Engineer: The target is a DUF3969 family protein from Duganella. Its site is mostly helical, a hydrophobic surface bordered by charged residues, and our design is a 70-residue minibinder with three helices.

Target sequence: MTRTSDPGQDFPPSAYAICNLLLLMPHLPLTTESEVDYGAADPALLVQLADAGDAALLIIHIGTAAVGRLLARAATDPFGEEELADVVESLGWLVAELNDLATVAHKISGRCRQLTYDYAPEIASSLPLAKP

Starting binder: MKRFRIKNLLYVSPSEREKLLEEWMKYMKDPFKELFKLLDKVIDDDGDDDDDEIAESLEALFDNFFAPLQ

This is the structural model for those sequences.
């Protein structure tokens, strides 16, 4: 019986997925009401954003779980009690910012996928649908 | 210290997004420093599989933020 590794174990998170998401997000256009105008964006950009968002979500989820495990380990090993409050505060803000980024990534990926689920890039549009 | 909110990034102008991202990335360095100080204090080189997974995951998270900046 062949058991393949979990995709997360064989496929380490991209070293650039969060950075790629952050670099692509500024290219999203705004409406005159200062909301993201996904419909005005280049479909290729939307696909890149969805891909980066999905990869970033995985990295954030794995990383946030690791933060939680580290805190659990720290709670059972009583060291540096006076500095613990500063650590808890800093990690609390880290988790809050990571989750806010994850919320943005989830919203972007969902909207971008919704608008491009039937987008046929040159490779896909040059291949007949299931005819050959 | 001013609290940055990454979720507001989508509602500001493109030029302001670039400035906010730069400031947000600087802000995020401090909590990551505290994270790795805690990791160093709590997790030794005892070779526990759980400990290795924690360390690898946090290093991957950090690299995802900052590796292009070196």
């Amino acid at each position: 019986m062949t058991r393949t590794s979990d995709p997360g174990q064989d496929f380490p998170p991209s070293a650039y997925a969060i950075c790629n998401l952050l670099l692509l997000m500024p290219h999203l256009p705004l409406t005159t009401e200062s909301e993201v105008d996904y419909g005005a964006a280049d479909p290729a950009l939307l696909v890149q954003l969805a891909d980066a968002g999905d990869a970033a979500l995985l990295i954030i989820h794995i990383g946030t779980a690791a933060v939680g495990r580290l805190l659990a380990r720290a709670a059972t090993d009583p060291f540096g009690e006076e500095e613990l409050a500063d650590v808890v505060e800093s990690l609390g803000w880290l988790v809050a910012e990571l989750n806010d980024l994850a919320t943005v990534a989830h919203k972007i990926s969902g909207r971008c996928r919704q608008l491009t689920y039937d987008y046929a890039p040159e490779i896909a549009s040059s291949l007949p649908l299931a005819k050959p | 210290m001013k609290r940055f909110r990454i979720k507001n990034l989508l509602y500001v102008s493109p030029s302001e997004r670039e400035k906010l991202l730069e400031e947000w990335m600087k802000y995020m360095k401090d909590p990551f420093k505290e994270l790795f100080k805690l990791l160093d204090k709590v997790i030794d080189d005892d070779g526990d599989d759980d400990d290795d997974e924690i360390a690898e995951s946090l290093e991957a998270l950090f690299d995802n933020f900052f590796a292009p900046l070196q």

Analyst: All structures and effects here are computed predictions, with no laboratory measurement behind them. Each candidate is compared with the template, the best design so far. I'll give binder residues by position and reserve names like I18 for the target.

Engineer: Take N to S at position 64 with F to Y at 65. The asparagine hydrogen-bonds to the target backbone at S14, A17 and I18, and the phenylalanine rests on I18 and L98. Would these mutations strengthen the grip?

Analyst: No, the predicted grip weakens. Serine loses the S14 bond and a contact with Y16, while tyrosine keeps both neighbours. Its hydroxyl may suit that greasy spot poorly, but either mutation could be responsible.

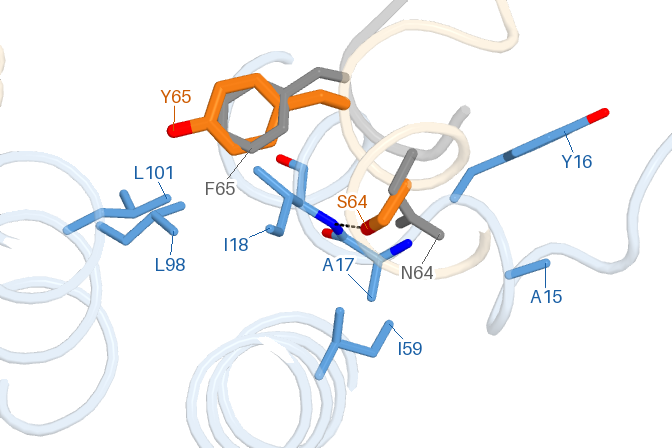
N to S at 64 and F to Y at 65, with old side chains gray, new ones orange, and target residues including I18 and L98 blue. The close-ups each come from a single predicted structure, whose polar contacts are dashed; the text counts only contacts that most of the models share.

Engineer: Does F to W at position 65 alone, against I18 and L98, leave binding intact?

Analyst: No, it impairs predicted binding. Tryptophan keeps those contacts and also reaches L101, so it may simply be too bulky to sit comfortably.

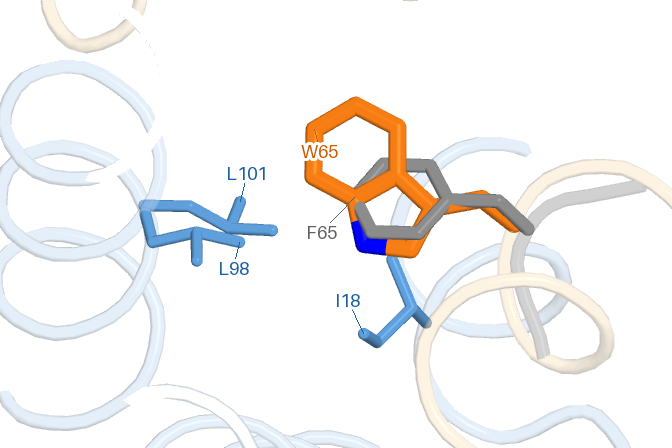
F to W at 65, beside target I18, L98 and L101.

Engineer: The leucine at position 58 lies against A66 and V67. Does L to H disrupt association?

Analyst: Yes, modelled association is severely disrupted. Histidine touches both and adds L70, but burying a polar ring among nonpolar side chains is probably costly.

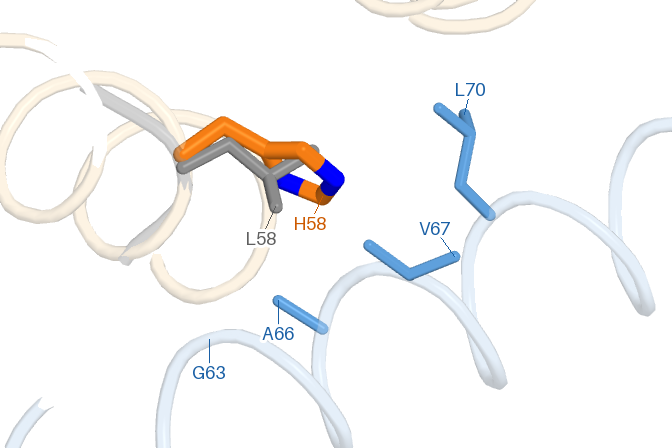
L to H at 58, beside target A66, V67 and L70.

Engineer: Would R to G at position 3 with F to N at 32 tighten the hold? The arginine lies on W93 and forms a salt bridge with E97, and the phenylalanine meets L94.

Analyst: No, the predicted hold is far weaker. Both replacements only graze those partners. Losing the charge pair, the hydrophobic packing or both could explain it.

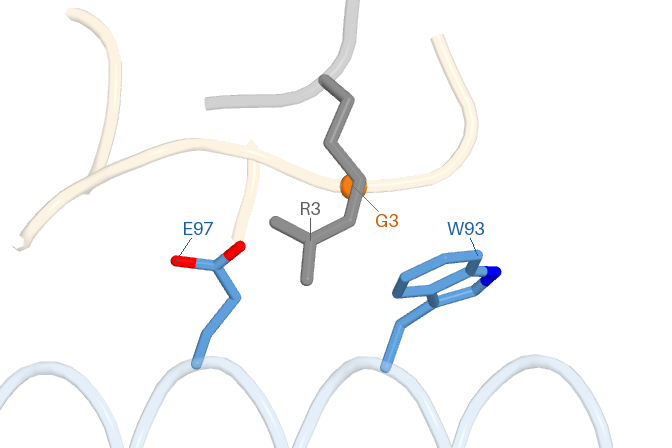
R to G at 3, near target W93 and E97, with the old binder overlaid on the new pose.

Engineer: Does D to Q at position 51 with N to K at 64 preserve binding? The aspartate pairs with R73, and the asparagine bonds to the backbone around A17.

Analyst: Yes, computed binding is essentially untouched. Glutamine rests on R73 without the salt bridge. Lysine trades three hydrogen bonds for one to the A15 backbone, keeping the main-chain bond with C19. A new salt bridge from position 5 to E97 may compensate.

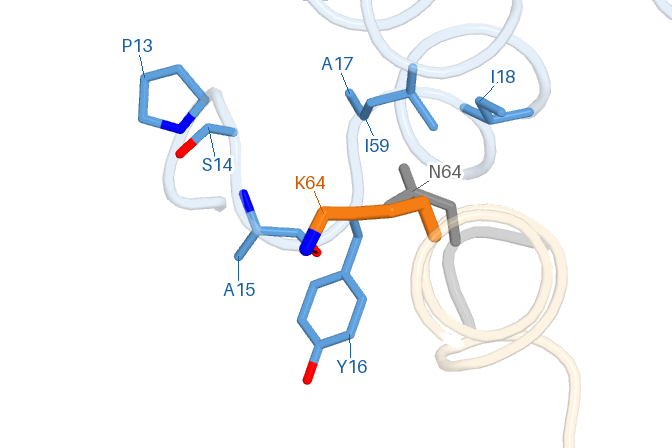
N to K at 64, beside target A15, I18 and I59.

Engineer: Does L to V at position 58, over A66 and V67, disturb association?

Analyst: No, predicted association is unaffected. Valine only brushes A66, which suggests this position tolerates lost packing much better than a polar ring.

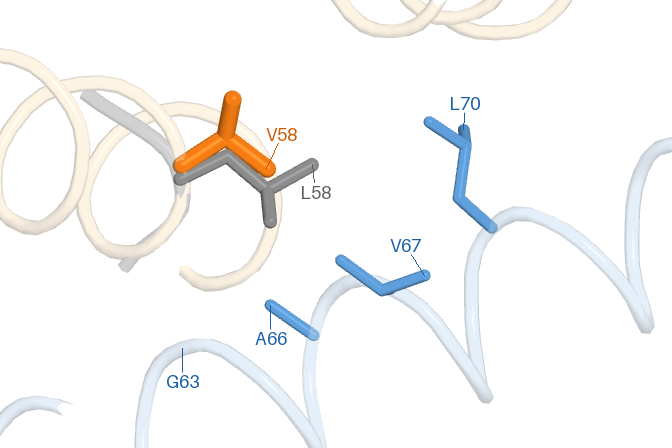
L to V at 58, near target A66 and V67.

Engineer: The tyrosine at position 11 hydrogen-bonds to K107. Would Y to H strengthen the grip?

Analyst: No, modelled binding stays roughly where it was. Histidine bonds to the S34 backbone instead, plausibly an even exchange.

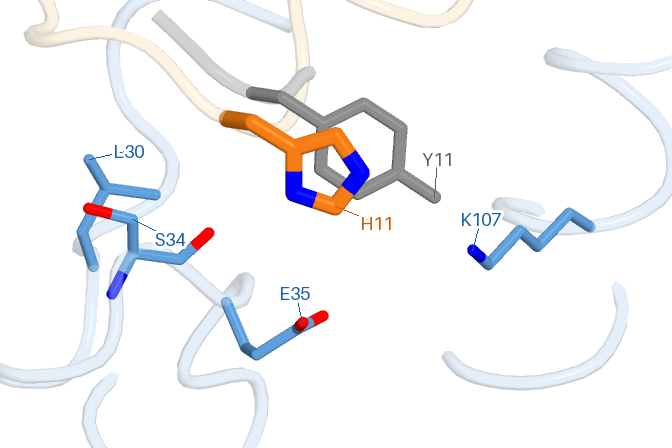
Y to H at 11, with target S34 and K107.

Engineer: The leucine at position 38 nestles among L70, A74, F79 and V87. Does L to R leave binding intact?

Analyst: No, binding is predicted to suffer. Of those four, arginine keeps only V87. Its charge is probably unwelcome in this hydrophobic pocket.

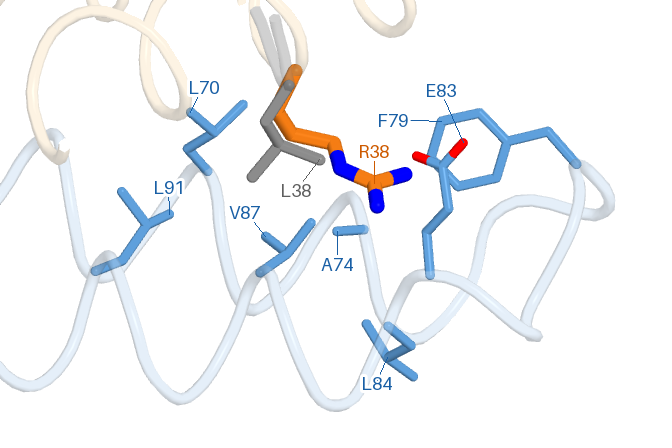
L to R at 38, with target L70, A74, F79 and V87.

Engineer: Does V to S at position 12, a loop residue that hardly reaches L30, disrupt association?

Analyst: No, computed association is about the same. Serine is similarly peripheral, so there is probably little to lose.

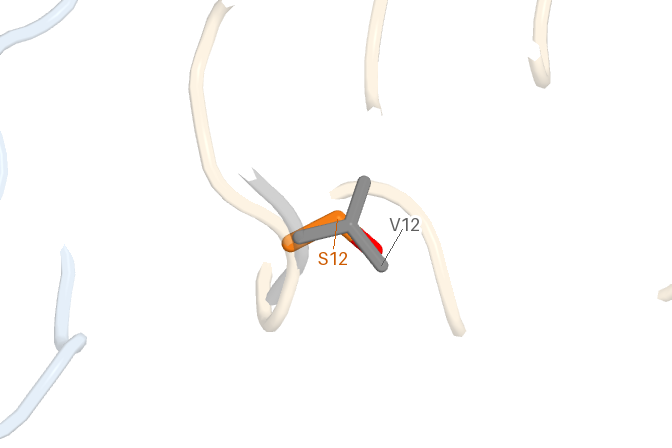
V to S at 12, with no target residue close enough to draw.

Engineer: Would P to N at position 31, where the proline touches L94, strengthen the grip?

Analyst: Yes, it strengthens predicted binding, and this candidate becomes the template. Asparagine keeps L94 and adds S90. Elsewhere, position 6 gains a backbone hydrogen bond to E97, and position 10 trades V104 for the target's M25 and L28. Proline lacks the amide hydrogen that a helix uses for bonding, so replacing it may let the binder's second helix settle better.

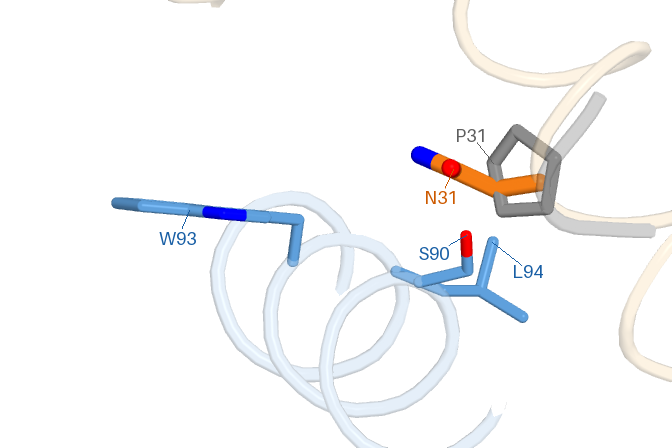
P to N at 31, beside target S90, W93 and L94.

Engineer: On that template, the glutamate at position 34 leans on S90. Does E to Q preserve binding?

Analyst: Yes, predicted binding is essentially unchanged. Glutamine makes the same contact, so the charge appears dispensable.

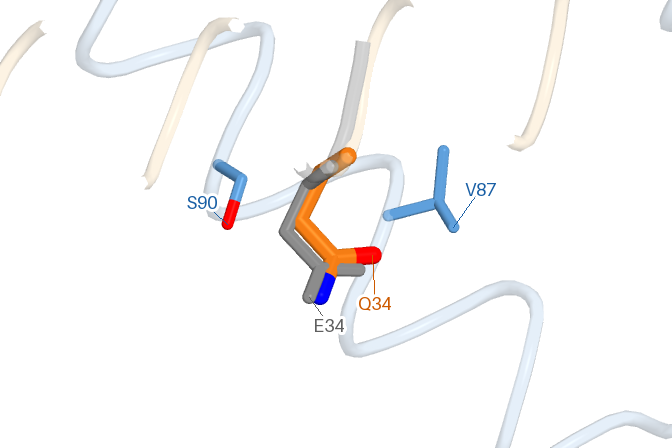
E to Q at 34, beside target V87 and S90.

Engineer: Does K to E at position 7 with L to W at 38 disrupt association? The lysine touches D100, and the leucine occupies the pocket by A74.

Analyst: Yes, modelled association falls sharply. Glutamate leaves D100 and only skims V104, while tryptophan keeps L70, F79 and V87 but loses A74. Repulsion from D100 and crowding in the pocket are both plausible.

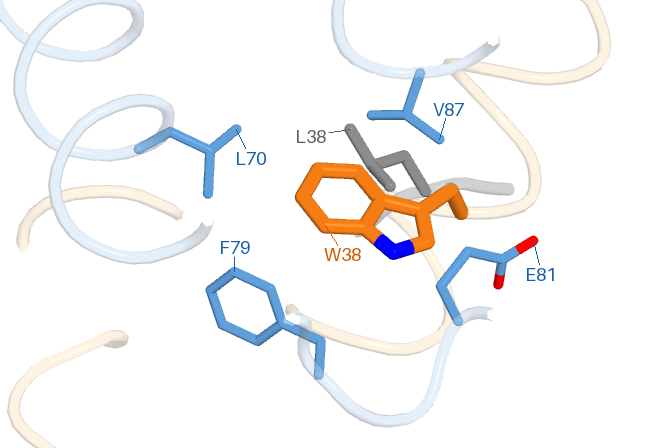
L to W at 38, near target L70, F79 and V87, with the old binder overlaid on the new pose.

Engineer: Would S to M at position 13 with D to Y at 51 improve the hold? The serine scarcely meets L30, and the aspartate pairs with R73.

Analyst: No, the expected hold stays about level. Methionine finds no lasting partner and tyrosine only grazes R73. The binder's aspartate at 48 takes over the salt bridge, which may cover the loss.

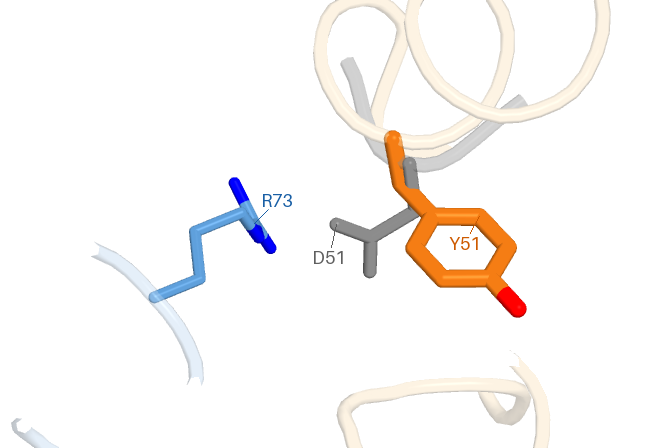
D to Y at 51, beside target R73.

Engineer: Does binding survive M to W at position 25 with L to Y at 35? The methionine touches L22, and the leucine sits against V67, L91 and L94.

Analyst: No, predicted binding is badly impaired. Tryptophan adds C19 and L23, while tyrosine loses V67 and bonds to the S90 backbone. Despite the added contacts, either large ring might wedge the surfaces out of register.

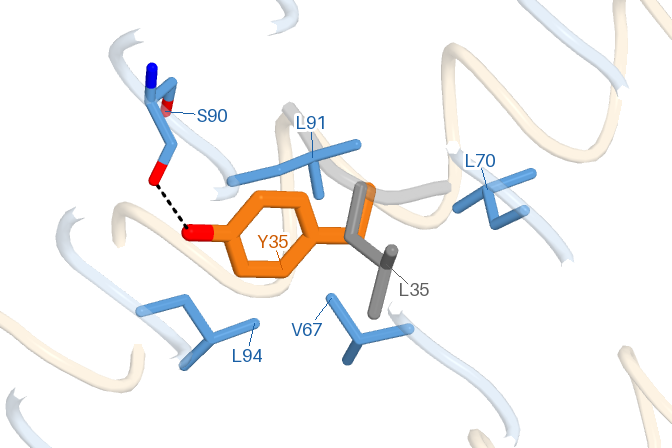
L to Y at 35, among target V67, S90, L91 and L94.

Engineer: Does L to F at position 38 with N to S at 64 disrupt association? The leucine contacts L70, A74, F79 and V87, and the asparagine bonds to the backbone of S14, A17 and I18.

Analyst: No, predicted association is promoted, and both mutations join the template. Phenylalanine keeps all four partners and adds L91, while serine bonds to the backbone of A15, A17 and I18. A better-filled pocket is a plausible reason, but neither mutation is tested alone, so the credit belongs to the pair.

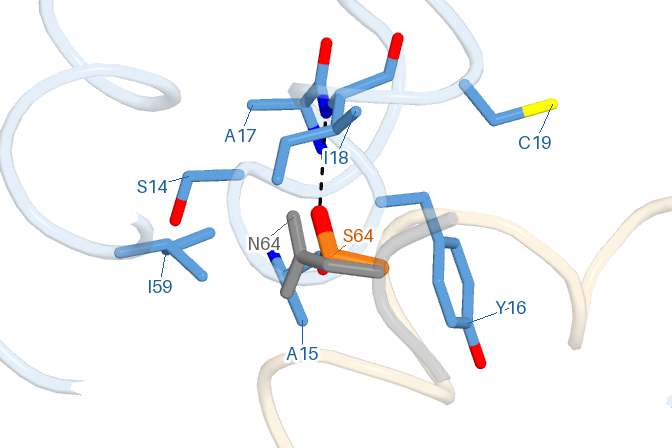
N to S at 64, beside target A15, A17, I18 and C19.

Engineer: Would R to S at position 5 with F to L at 66 strengthen the grip? The arginine only brushes W93 and E97, and the phenylalanine has no stable target contact.

Analyst: No, the computed grip is far weaker. Serine hardly reaches D100, and leucine also lacks a stable partner. A few contacts slip elsewhere, including position 38's with L91, but those of the mutated residues don't explain the drop.

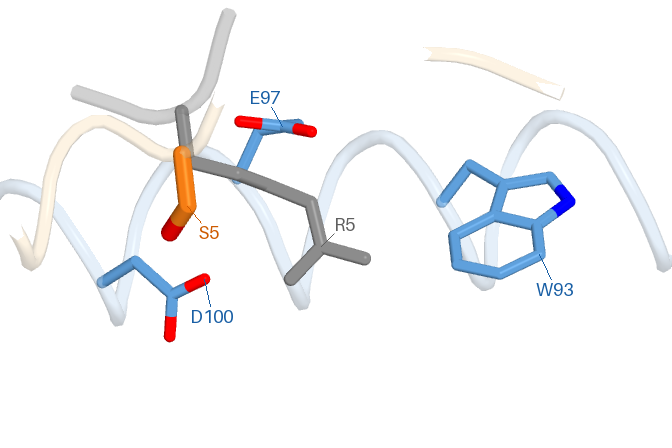
R to S at 5, near target W93, E97 and D100.

Engineer: Does I to A at position 6 with D to P at 51 leave binding intact? The isoleucine presses against E97, D100 and L101, and the aspartate pairs with R73.

Analyst: No, it greatly impairs modelled binding. Alanine retains only L101, and proline loses hold of the target. Other candidates tolerate losing that aspartate, so I suspect the reduced packing at 6 or proline straining the binder's third helix.

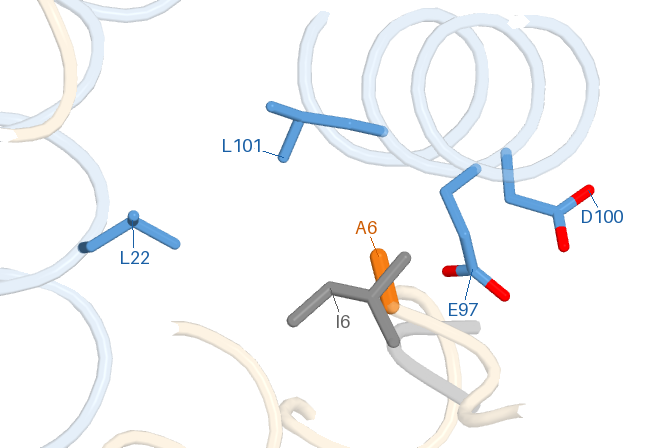
I to A at 6, beside target E97, D100 and L101.

Engineer: Does R to S at position 5, now with K to R at 41, disturb association? The arginine at 5 grazes W93 and E97, and the lysine touches F79 and pairs with E83.

Analyst: No, predicted association is unaffected. Serine here hydrogen-bonds to E97 and D100, and the new arginine keeps the salt bridge but loses F79. This casts suspicion on position 66 in the earlier pair, without proving it responsible.

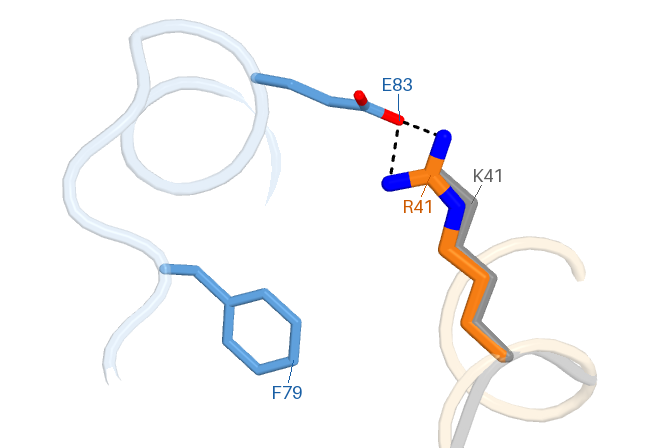
K to R at 41, beside target F79 and E83.

Engineer: The proline at position 68 rests on Y16 and C19. Would P to K strengthen the grip?

Analyst: No, the predicted grip weakens greatly. Lysine makes no lasting contact, probably because a flexible, charged chain cannot replace a compact ring against that patch.

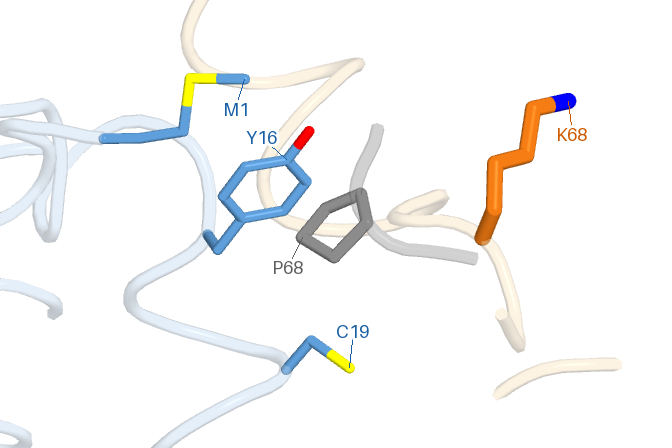
P to K at 68, near target Y16 and C19.

Engineer: Which design is best overall?

Analyst: The one carrying P to N at 31, L to F at 38 and N to S at 64. It is predicted to bind far better than the start, with a confidently modelled interface.

Its sequence: MKRFRIKNLLYVSPSEREKLLEEWMKYMKDNFKELFKFLDKVIDDDGDDDDDEIAESLEALFDSFFAPLQ

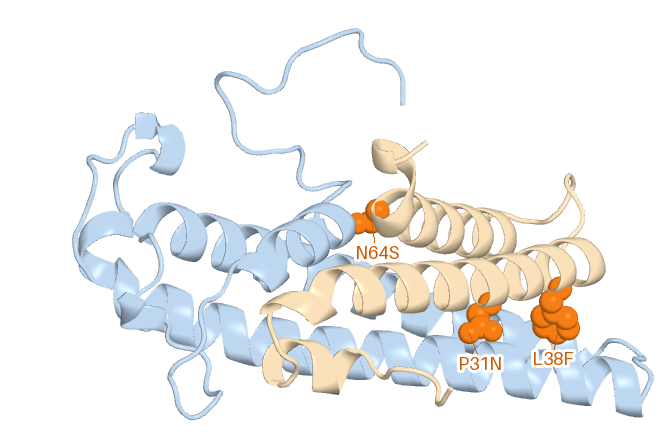
The final complex, with the target pale blue, the binder pale orange, and side chains that differ from the start as orange spheres.

Engineer: What does this target want from a binder?

Analyst: The predictions favor closely fitted hydrophobic side chains. Binder positions 35, 38 and 42 cover the surface around L70, F79 and L91, positions 6 and 10 cover L101 and I108, and positions 61 and 65 meet L98. The best design has isoleucine at 6, leucine at 35 and phenylalanine at 38 and 65, while 58 accepts leucine or valine. Proline depends on its setting: asparagine does better at 31, but the ring is worth keeping at 68.

Polar contacts complete the interface, with serine at 64 bonding to the target backbone and salt bridges reaching R73 and E83. Positions 11, 12, 13, 34 and 51 tolerate some change. The predictions argue against arginine at 38, histidine at 58, tryptophan at 65 and lysine at 68. Less certainly, since the evidence comes from pairs, they discourage oversized rings at 25, 35 and 38, proline at 51, and giving up the original side chains at 3, 6, 7, 32 and 66.